Student: The target is a HIT family protein from Actinomycetota.

Target sequence: MPSVFTKIMNKELPGHFVWEDKDCIAILSINPIQTGHALVIPRVEVDHWLDVPPQLAAHLFLVAQKIGHAQKAAFRSPRVGLIIAGEEVPHTHLHVIPMFNIADLNFAHAKTSIPPTDLAATAQLLQSHLSSTS

Starting binder: GFDVEKYSDEEILVLYAEREYRLQYDVVRAAMRGDKAAYERALDLLEENHRERVAFRREYLGQ

Computed backbone of the complex, before any changes:
């Protein structure tokens, strides 16, 4: 049965995309720990990140870095956190999170009920900073 | 900064986090409506909130 991320990639479920290429996507978390919290997700449905083919894993890291640069530009966060956990969805995803404090990397602080218009606006803001890095 | 005689250290940390959250969405919403002045002002306030929180931790929490 395809994961929720595979369904989003196939446009069967909605998502707030900030990046798409032939190997991966990046979408906003709908339960962000911090505003701009993004997920970088391989199109290939691989459960554990240790099983991702090495070239694909390297590409995911490069995309995560690009997303992090956009987050710093958009929010002027001092740092960007990178977390790979994978317990909740059996499909590898890299959490890229604007970080003002180490507590901003605590999943217990994830927010709920973010208005879709705010998520859409956040995605557009990040997209604008990804276009400008070319 | 927040009044250290009025609020506990824990309360002040919460107030900084709440202001951070509001300012982040001020950035997003100003960008969405094309209000460049509000966008820049929100970014400046967000940076200031961060600096104040760091200074508070160092001065009052020994961090």
């Amino acid at each position: 049965m395809p994961s929720v991320f595979t369904k989003i990639m196939n446009k069967e479920l909605p998502g707030h995309f900030v990046w798409e290429d032939k190997d991966c996507i990046a979408i906003l978390s709908i339960n962000p720990i911090q505003t701009g919290h993004a997920l970088v997700i391989p199109r290939v449905e691989v459960d554990h990140w240790l099983d991702v083919p090495p070239q694909l894993a390297a590409h995911l890291f490069l995309v995560a870095q690009k997303i992090g640069h956009a987050q710093k530009a958009a929010f002027r966060s001092p740092r960007v956190g990178l977390i790979i956990a994978g317990e909740e969805v059996p499909h590898t995803h890299l959490h890229v999170i604007p970080m003002f404090n180490i507590a901003d990397l605590n999943f217990a602080h994830a927010k709920t009920s973010i208005p879709p218009t705010d998520l859409a606006a956040t995605a557009q803001l990040l997209q604008s900073h990804l276009s400008s890095t070319s | 900064g927040f009044d250290v005689e009025k609020y506990s250290d824990e309360e002040i940390l919460v107030l900084y986090a709440e202001r951070e959250y509001r300012l982040q969405y001020d950035v997003v919403r100003a960008a969405m409506r094309g209000d460049k002045a509000a966008y820049e002002r929100a970014l400046d306030l967000l940076e200031e909130n961060h600096r104040e929180r760091v200074a508070f931790r160092r001065e009052y929490l020994g961090q």

All structures and changes in binding here are computed predictions, not lab measurements. What happens with the binder swap Glu20 to Lys, in the first helix?

Tutor: Predicted affinity rises. Glu20 rests against the target's Phe100, but its negative charge is close to that of target Asp104. Lysine keeps the Phe100 contact, reaches target Gln34 and forms a salt bridge with Asp104, while binder Arg53 settles against target Asn101. Turning repulsion into attraction probably explains the gain. This becomes the best design so far, the basis for building and judging variants until one outranks it.

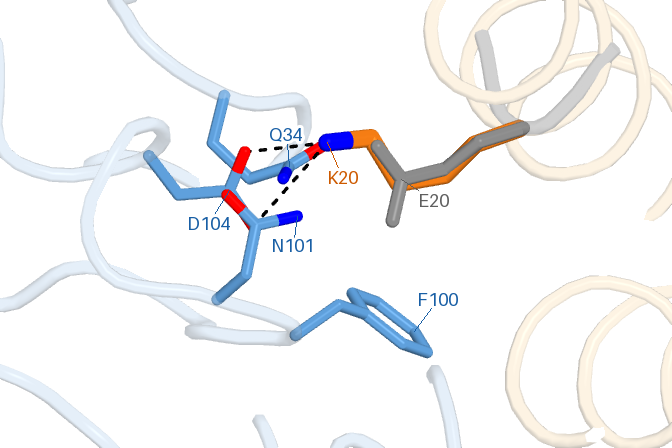
Glu20 to Lys, with the old side chain in gray, the new one in orange, and target Gln34, Phe100, Asn101 and Asp104 in blue. Throughout, dashed lines are the polar contacts of just the one model drawn; some don't hold up in repeat predictions, and the text doesn't count them.

Student: What about Arg53 to Ser, in the binder's second helix?

Tutor: The ranking is about the same. Arginine lies against target Asn101, whereas the short serine has no lasting contact with the target, so that contact seems to be worth little. Arg53 stays.

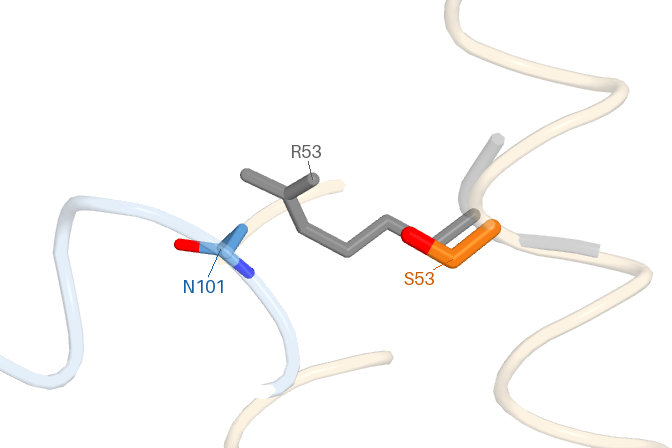
Arg53 to Ser, beside target Asn101.

Student: And Leu46 to Gly, in the same helix?

Tutor: That is computed to be unfavorable. Leucine sits against target Phe100, and with glycine the binder cannot be placed reliably, so there are no new contacts to interpret. Glycine removes a hydrophobic side chain and tends to loosen helices, and either could matter. Leu46 is kept.

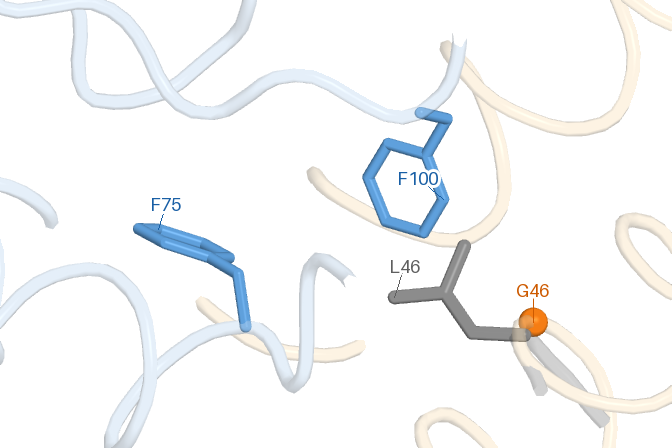
Leu46 to Gly, with target Phe75 and Phe100.

Student: How does a variant fare with Ala31 to Phe, in the first helix, plus Arg53 to Glu?

Tutor: It ranks higher, and both swaps carry forward. Ala31 only grazes target Leu125, while the phenylalanine ring spreads across Gln124, Leu125 and Ser128 on a target helix. Binder Tyr39 also comes to rest on Leu125. Glu53 makes a hydrogen bond to target Asn101, where arginine simply leaned. Covering more of the helix is a plausible source of the gain, but this variant cannot divide the credit between the swaps.

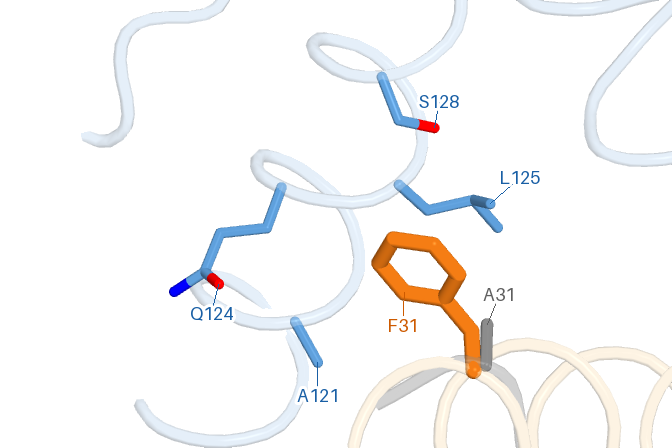
Ala31 to Phe, with target Ala121, Gln124, Leu125 and Ser128.

Student: Suppose we then swap Phe31 to His.

Tutor: Predicted affinity hardly moves. Histidine holds on to target Leu125 but gives up Gln124 and Ser128. A flat ring against Leu125 may be enough, even a smaller and more polar one. The best design so far keeps Phe31.

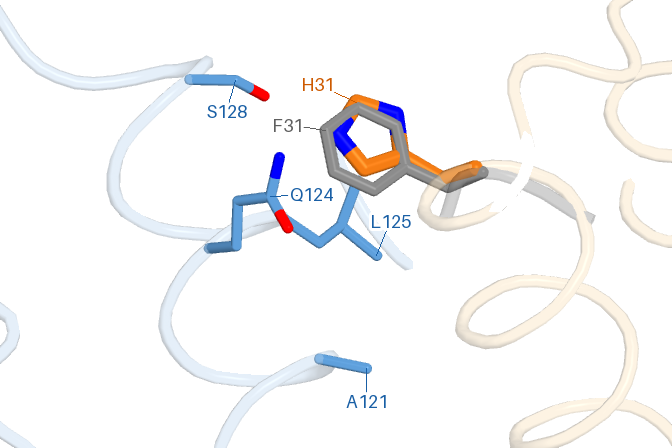
Phe31 to His, facing target Gln124, Leu125 and Ser128.

Student: What does His50 to Glu do in the second helix?

Tutor: The predicted effect is negative, so His50 stays. Either side chain lies against Pro78 and Phe100 in the target's loops, although binder Tyr39 loses its contact with target Leu125 in this variant. A charged carboxylate is probably a poorer partner for those nonpolar rings than histidine is.

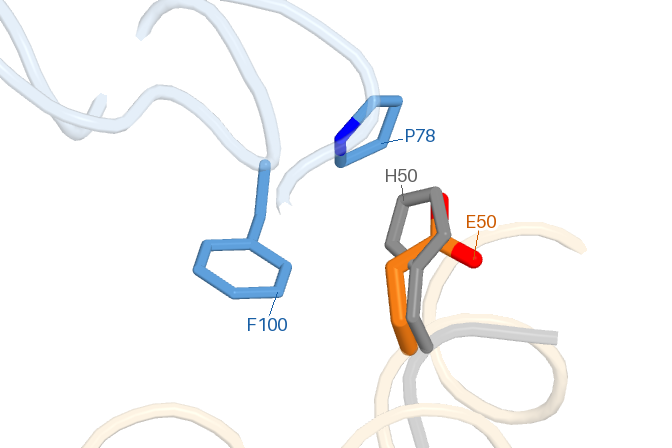
His50 to Glu, next to target Pro78 and Phe100.

Student: What about Arg29 to Asn together with Leu43 to Trp, one in each helix?

Tutor: The pair ranks lower, and neither is kept. Arginine's salt bridge to target Asp118 becomes a hydrogen bond from the neutral asparagine. Tryptophan touches target Phe75 and Arg76 as leucine does, but the surroundings shift. Binder Glu40 loses its salt bridge to Arg76 and binder Gln24 leaves Phe75, while target Leu125 trades binder Tyr39 for Val28. The lost charge, the added bulk or both could be responsible.

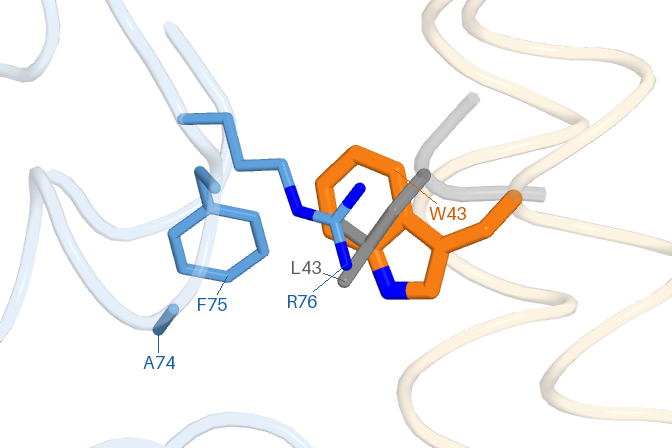
Leu43 to Trp, with target Ala74, Phe75 and Arg76.

Student: And Tyr21 to Phe, in the first helix?

Tutor: The predicted effect is neutral. Without its hydroxyl, the ring still lies along target Lys111 and also meets target Ile114, while binder Tyr39 slips off target Leu125. The hydroxyl appears dispensable, but with nothing gained overall, Tyr21 remains.

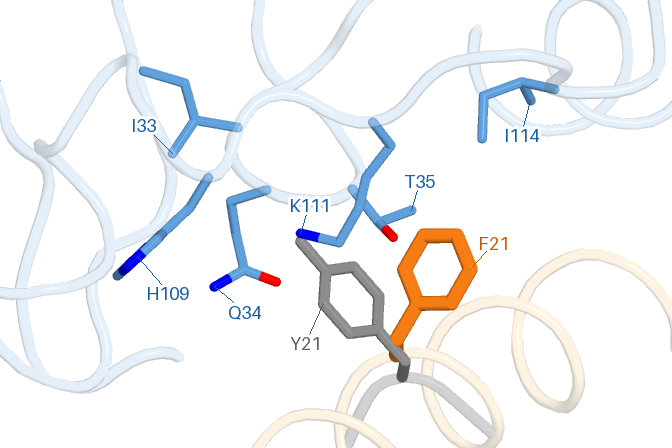
Tyr21 to Phe, among target residues including Thr35, Lys111 and Ile114.

Student: How does Phe31 to Leu compare?

Tutor: Predicted affinity falls sharply. Phenylalanine covers target Gln124, Leu125 and Ser128, but the leucine variant yields no trustworthy arrangement of the complex, so its contacts cannot explain the drop. Since histidine is tolerated, I would infer that a flat aromatic shape matters more here than hydrophobicity alone. Phe31 stays.

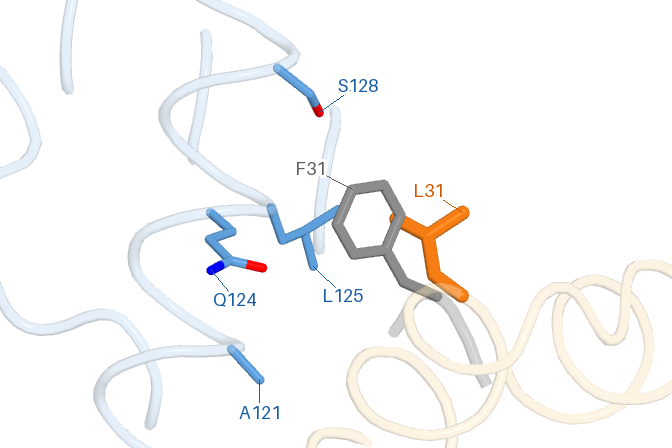
Phe31 to Leu, with target Ala121, Gln124, Leu125 and Ser128.

Student: What happens with Gln24 to Tyr, also in the first helix?

Tutor: It is computed to be strongly unfavorable, and Gln24 is retained. Glutamine makes hydrogen bonds to Gln34 and Thr35 in a target loop, and fits against Thr35 and target Phe75. Tyrosine touches all of these and target Phe100, but without the hydrogen bonds. Binder Val27 also gains contact with Phe75 as binder Leu46 loses it. The ring may be covering polar groups without satisfying them, or crowding its neighbors.

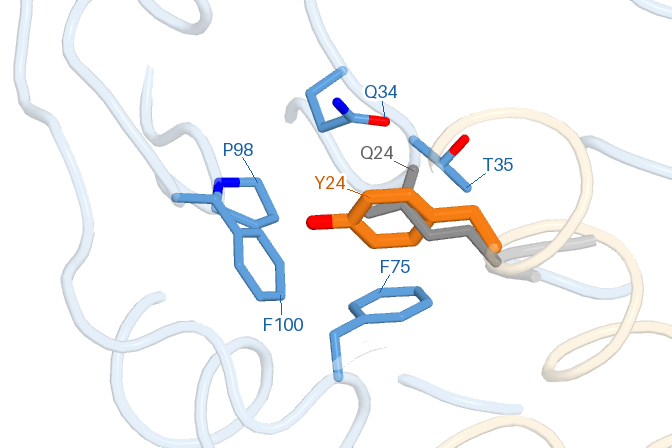
Gln24 to Tyr, with target Gln34, Thr35, Phe75 and Phe100.

Student: And if Arg29 to Lys is combined with Leu43 to Phe?

Tutor: Predicted affinity falls, so both are dropped. Lysine is still positive, yet it does not maintain arginine's salt bridge to target Asp118 or any other stable contact. Phenylalanine adds target Ala74 to leucine's partners, Phe75 and Arg76. However, binder Asp44 loses its salt bridge to Arg76, and binder Leu46 and Tyr39 come away from target Phe75 and Leu125, respectively. As with tryptophan, a large ring at 43 may disturb its neighbors, but again the swap at 29 clouds the reading.

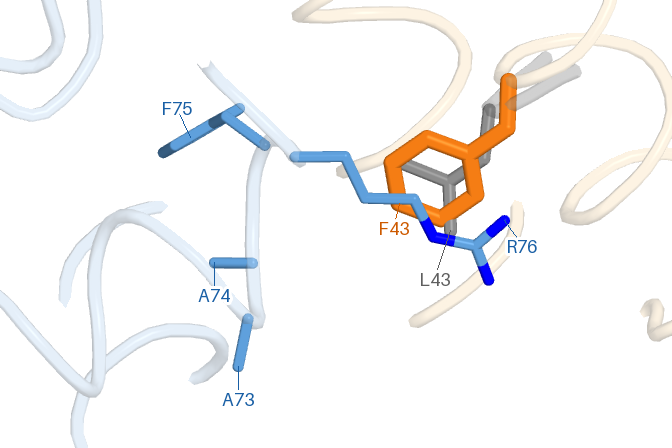
Leu43 to Phe, beside target Ala73, Ala74, Phe75 and Arg76.

Student: What about Met32 to Gly in the first helix, with Tyr39 to His in the second?

Tutor: The predicted effect is positive, and this becomes the best design so far. Methionine lies on target Ala121 and Gln124, whereas glycine only brushes Ala121. Histidine likewise has just a faint touch on target Leu125, where tyrosine made fuller contact. Binder Gln24 also loses its hydrogen bond to target Gln34. These are all losses, so the contacts don't explain the improvement, and neither swap can be singled out.

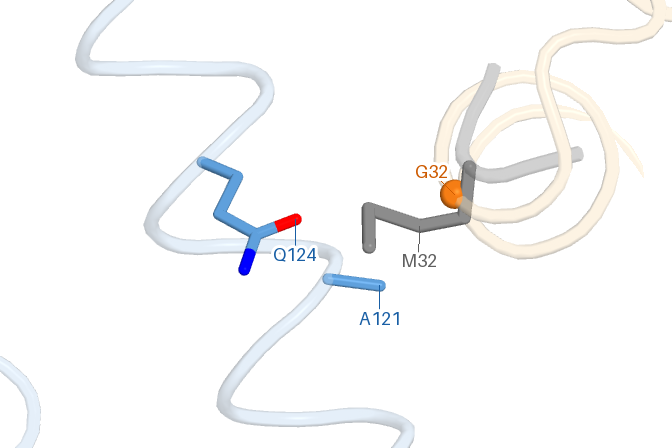
Met32 to Gly, with target Ala121 and Gln124.

Student: How does Tyr25 to Val fare, in the first helix?

Tutor: It ranks higher and is carried forward. Tyrosine rests on target Thr35 and Asp118, while valine scarcely reaches Asp118. In exchange, binder Val27 meets target Phe75, and binder Arg29 now lies against its salt bridge partner, Asp118. Removing the bulky ring may let the rest of this helix seat better.

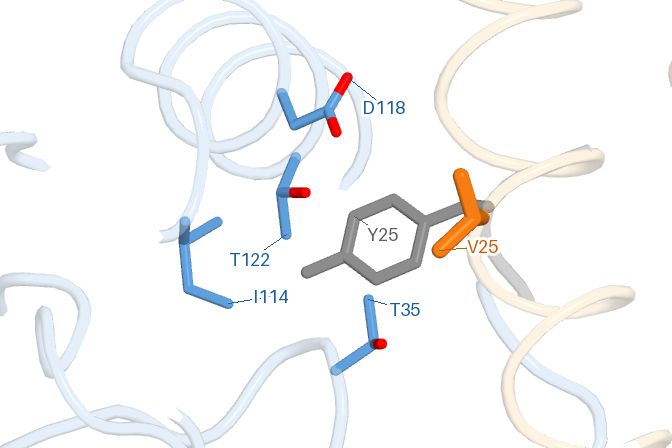
Tyr25 to Val, with target Thr35, Ile114, Asp118 and Thr122.

Student: What does Gly32 to Val do?

Tutor: Predicted affinity is essentially unchanged, so Gly32 stays. Valine restores the contacts with target Ala121 and Gln124 that methionine had. Binder Gln24 regains its hydrogen bond to target Gln34 and its contact with target Phe75, but binder Lys20 and Val27 lose those respective interactions, and binder Arg29 sits less closely against target Asp118. Filling this space seems to redistribute contacts without a net benefit.

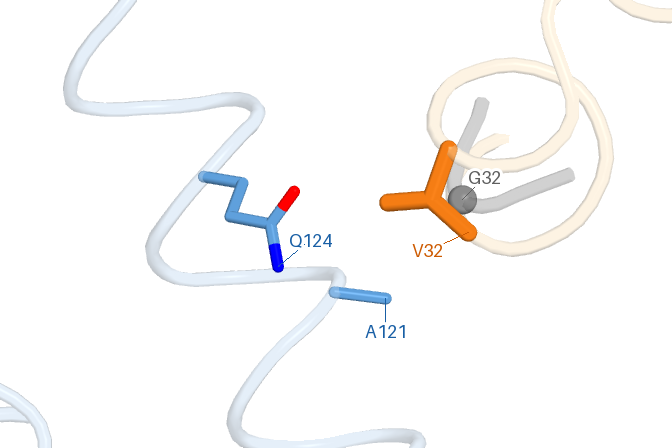
Gly32 to Val, facing target Ala121 and Gln124.

Student: And Gln24 to Ile along with Phe31 to Thr?

Tutor: That variant ranks far lower and is set aside. In the best design so far, Gln24 leans on target Thr35, and isoleucine adds target Phe75 and Phe100. Meanwhile, binder Val27 and Leu46 lose Phe75, and binder Lys20 loses its hydrogen bond to target Gln34. At 31, threonine keeps target Leu125 but not Gln124. Either swap could be costly, since one puts a nonpolar branch beside a polar loop and the other removes the ring.

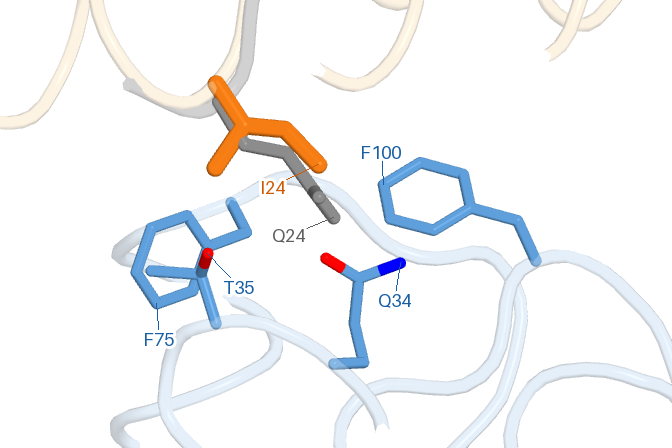
Gln24 to Ile, with target Gln34, Thr35, Phe75 and Phe100.

Student: What about Val28 to Ala, in the first helix, with Leu43 to Ile?

Tutor: Together they are computed to be unfavorable, and neither is adopted. Val28 spans target Phe75, Asp118, Ala121 and Thr122, while alanine reaches only Ala121 and Thr122. Isoleucine at 43 keeps target Arg76 but also lets go of Phe75. Binder Gln24 picks up Phe75, but binder Asp44 loses its salt bridge to Arg76, and binder Arg29 eases away from Asp118. Thinner hydrophobic cover on Phe75 is a likely cause, to which both swaps could contribute.

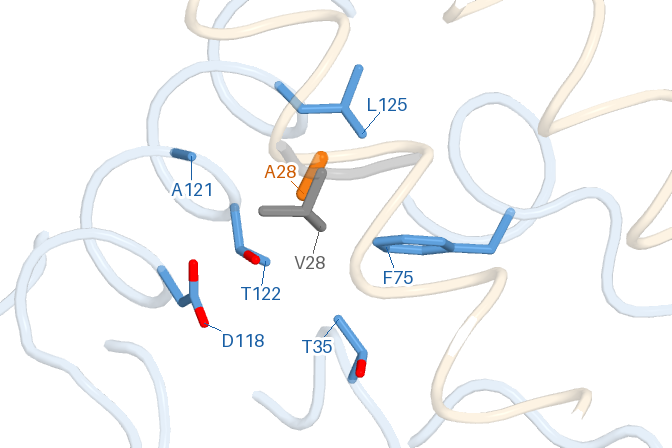
Val28 to Ala, among target residues including Phe75, Asp118, Ala121 and Thr122.

Student: Suppose Phe31 to Ser comes with Leu46 to Met.

Tutor: Predicted affinity falls, and the best design so far stands. Serine still touches target Leu125 but loses the ring's contact with target Gln124. Methionine meets target Phe75 and Phe100 just as leucine does. The missing ring would fit the other variants at 31, though a cost from the more flexible methionine cannot be excluded.

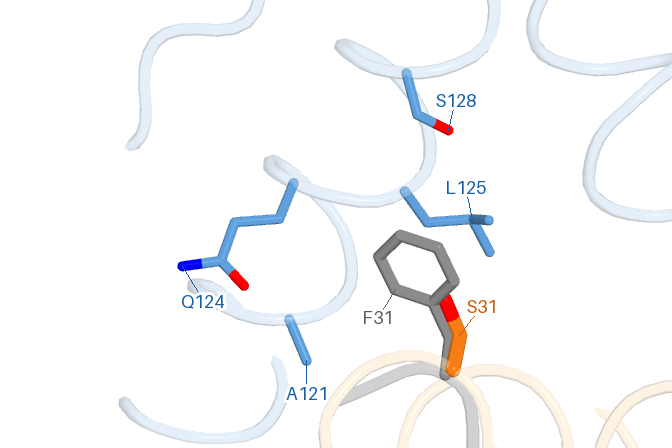
Phe31 to Ser, with target Ala121, Gln124, Leu125 and Ser128.

Student: What is the effect of Tyr21 to Glu?

Tutor: It ranks about level. Glutamate lies along target Lys111 as tyrosine does and adds a salt bridge to it. The attraction may only repay the cost of drawing the charges out of water. With phenylalanine also neutral, this position looks tolerant, and Tyr21 stays.

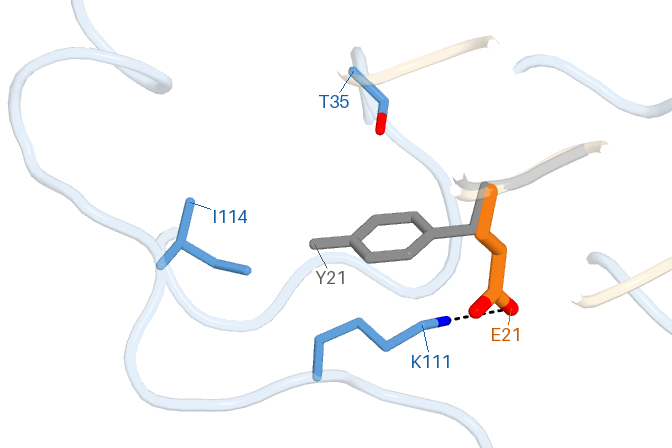
Tyr21 to Glu, near target Thr35, Lys111 and Ile114.

Student: And Leu43 to Gln with Leu46 to Glu?

Tutor: The predicted effect is negative, so both leucines remain. Gln43 makes hydrogen bonds to target Arg76 and to the backbone of target Ala73 and Ala74. It still lies against Arg76, but abandons target Phe75. Glu46 keeps leucine's partners, target Phe75 and Phe100, which puts a charge against aromatic rings. The new hydrogen bonds apparently do not make up for the hydrophobic contact that the pair gives up.

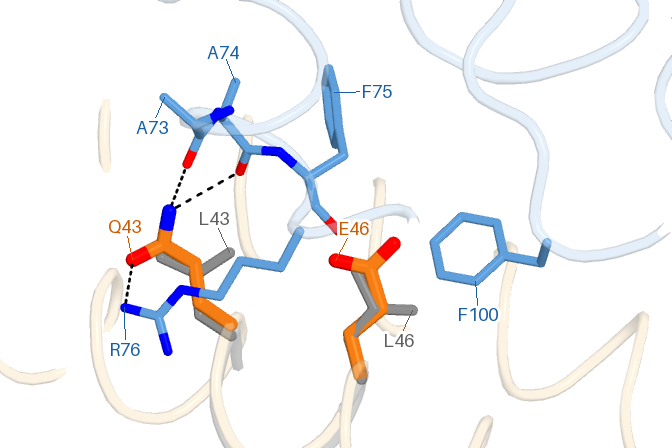
Leu43 to Gln and Leu46 to Glu, with target Ala73, Ala74, Phe75, Arg76 and Phe100.

Student: Which design ranks highest overall?

Tutor: The one carrying Glu20 to Lys, Tyr25 to Val, Ala31 to Phe, Met32 to Gly, Tyr39 to His and Arg53 to Glu. It ranks far higher than the start, and its interface is predicted with confidence.

Its sequence: GFDVEKYSDEEILVLYAERKYRLQVDVVRAFGRGDKAAHERALDLLEENHREEVAFRREYLGQ

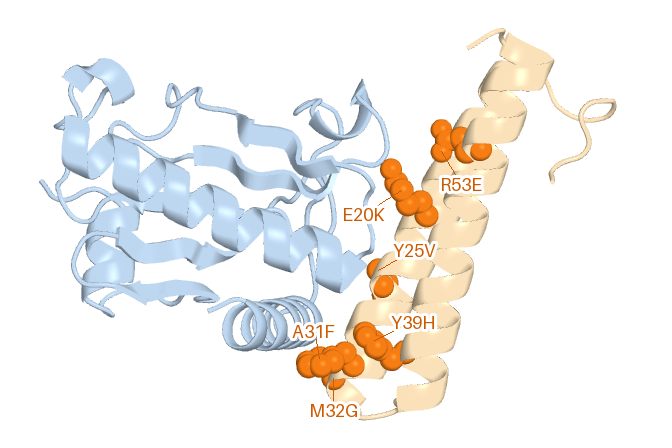
The whole final complex, with the target in pale blue, the binder in pale orange, and side chains that differ from the start as orange spheres.

Student: So what does this target want from a binder?

Tutor: The predictions favor hydrophobic cover for target Phe75 and Phe100, supplied by binder Val27, Val28, Leu43 and Leu46, with His50 against target Pro78 and Phe100. They also favor a flat ring at binder position 31, phenylalanine or histidine, against target Leu125, and glutamine at 24 beside target Thr35.

Around that core, they favor complementary charge, most clearly binder Lys20 opposite target Asp104. The top design also pairs binder Arg29 with target Asp118, and binder Asp44 and Glu47 with target Arg76, though no variant isolates those bridges. Valine is preferred to tyrosine at binder position 25, while 21, 32 and 53 accept some variety.

The predictions argue against an acid at binder position 20 or 50, glycine at 46, tyrosine at 24, and losing the ring at 31. Less certainly, because the swaps come in pairs, they disfavor isoleucine at 24, alanine at 28, replacing Arg29, an acid at 46, and aromatic, polar or beta-branched residues at 43.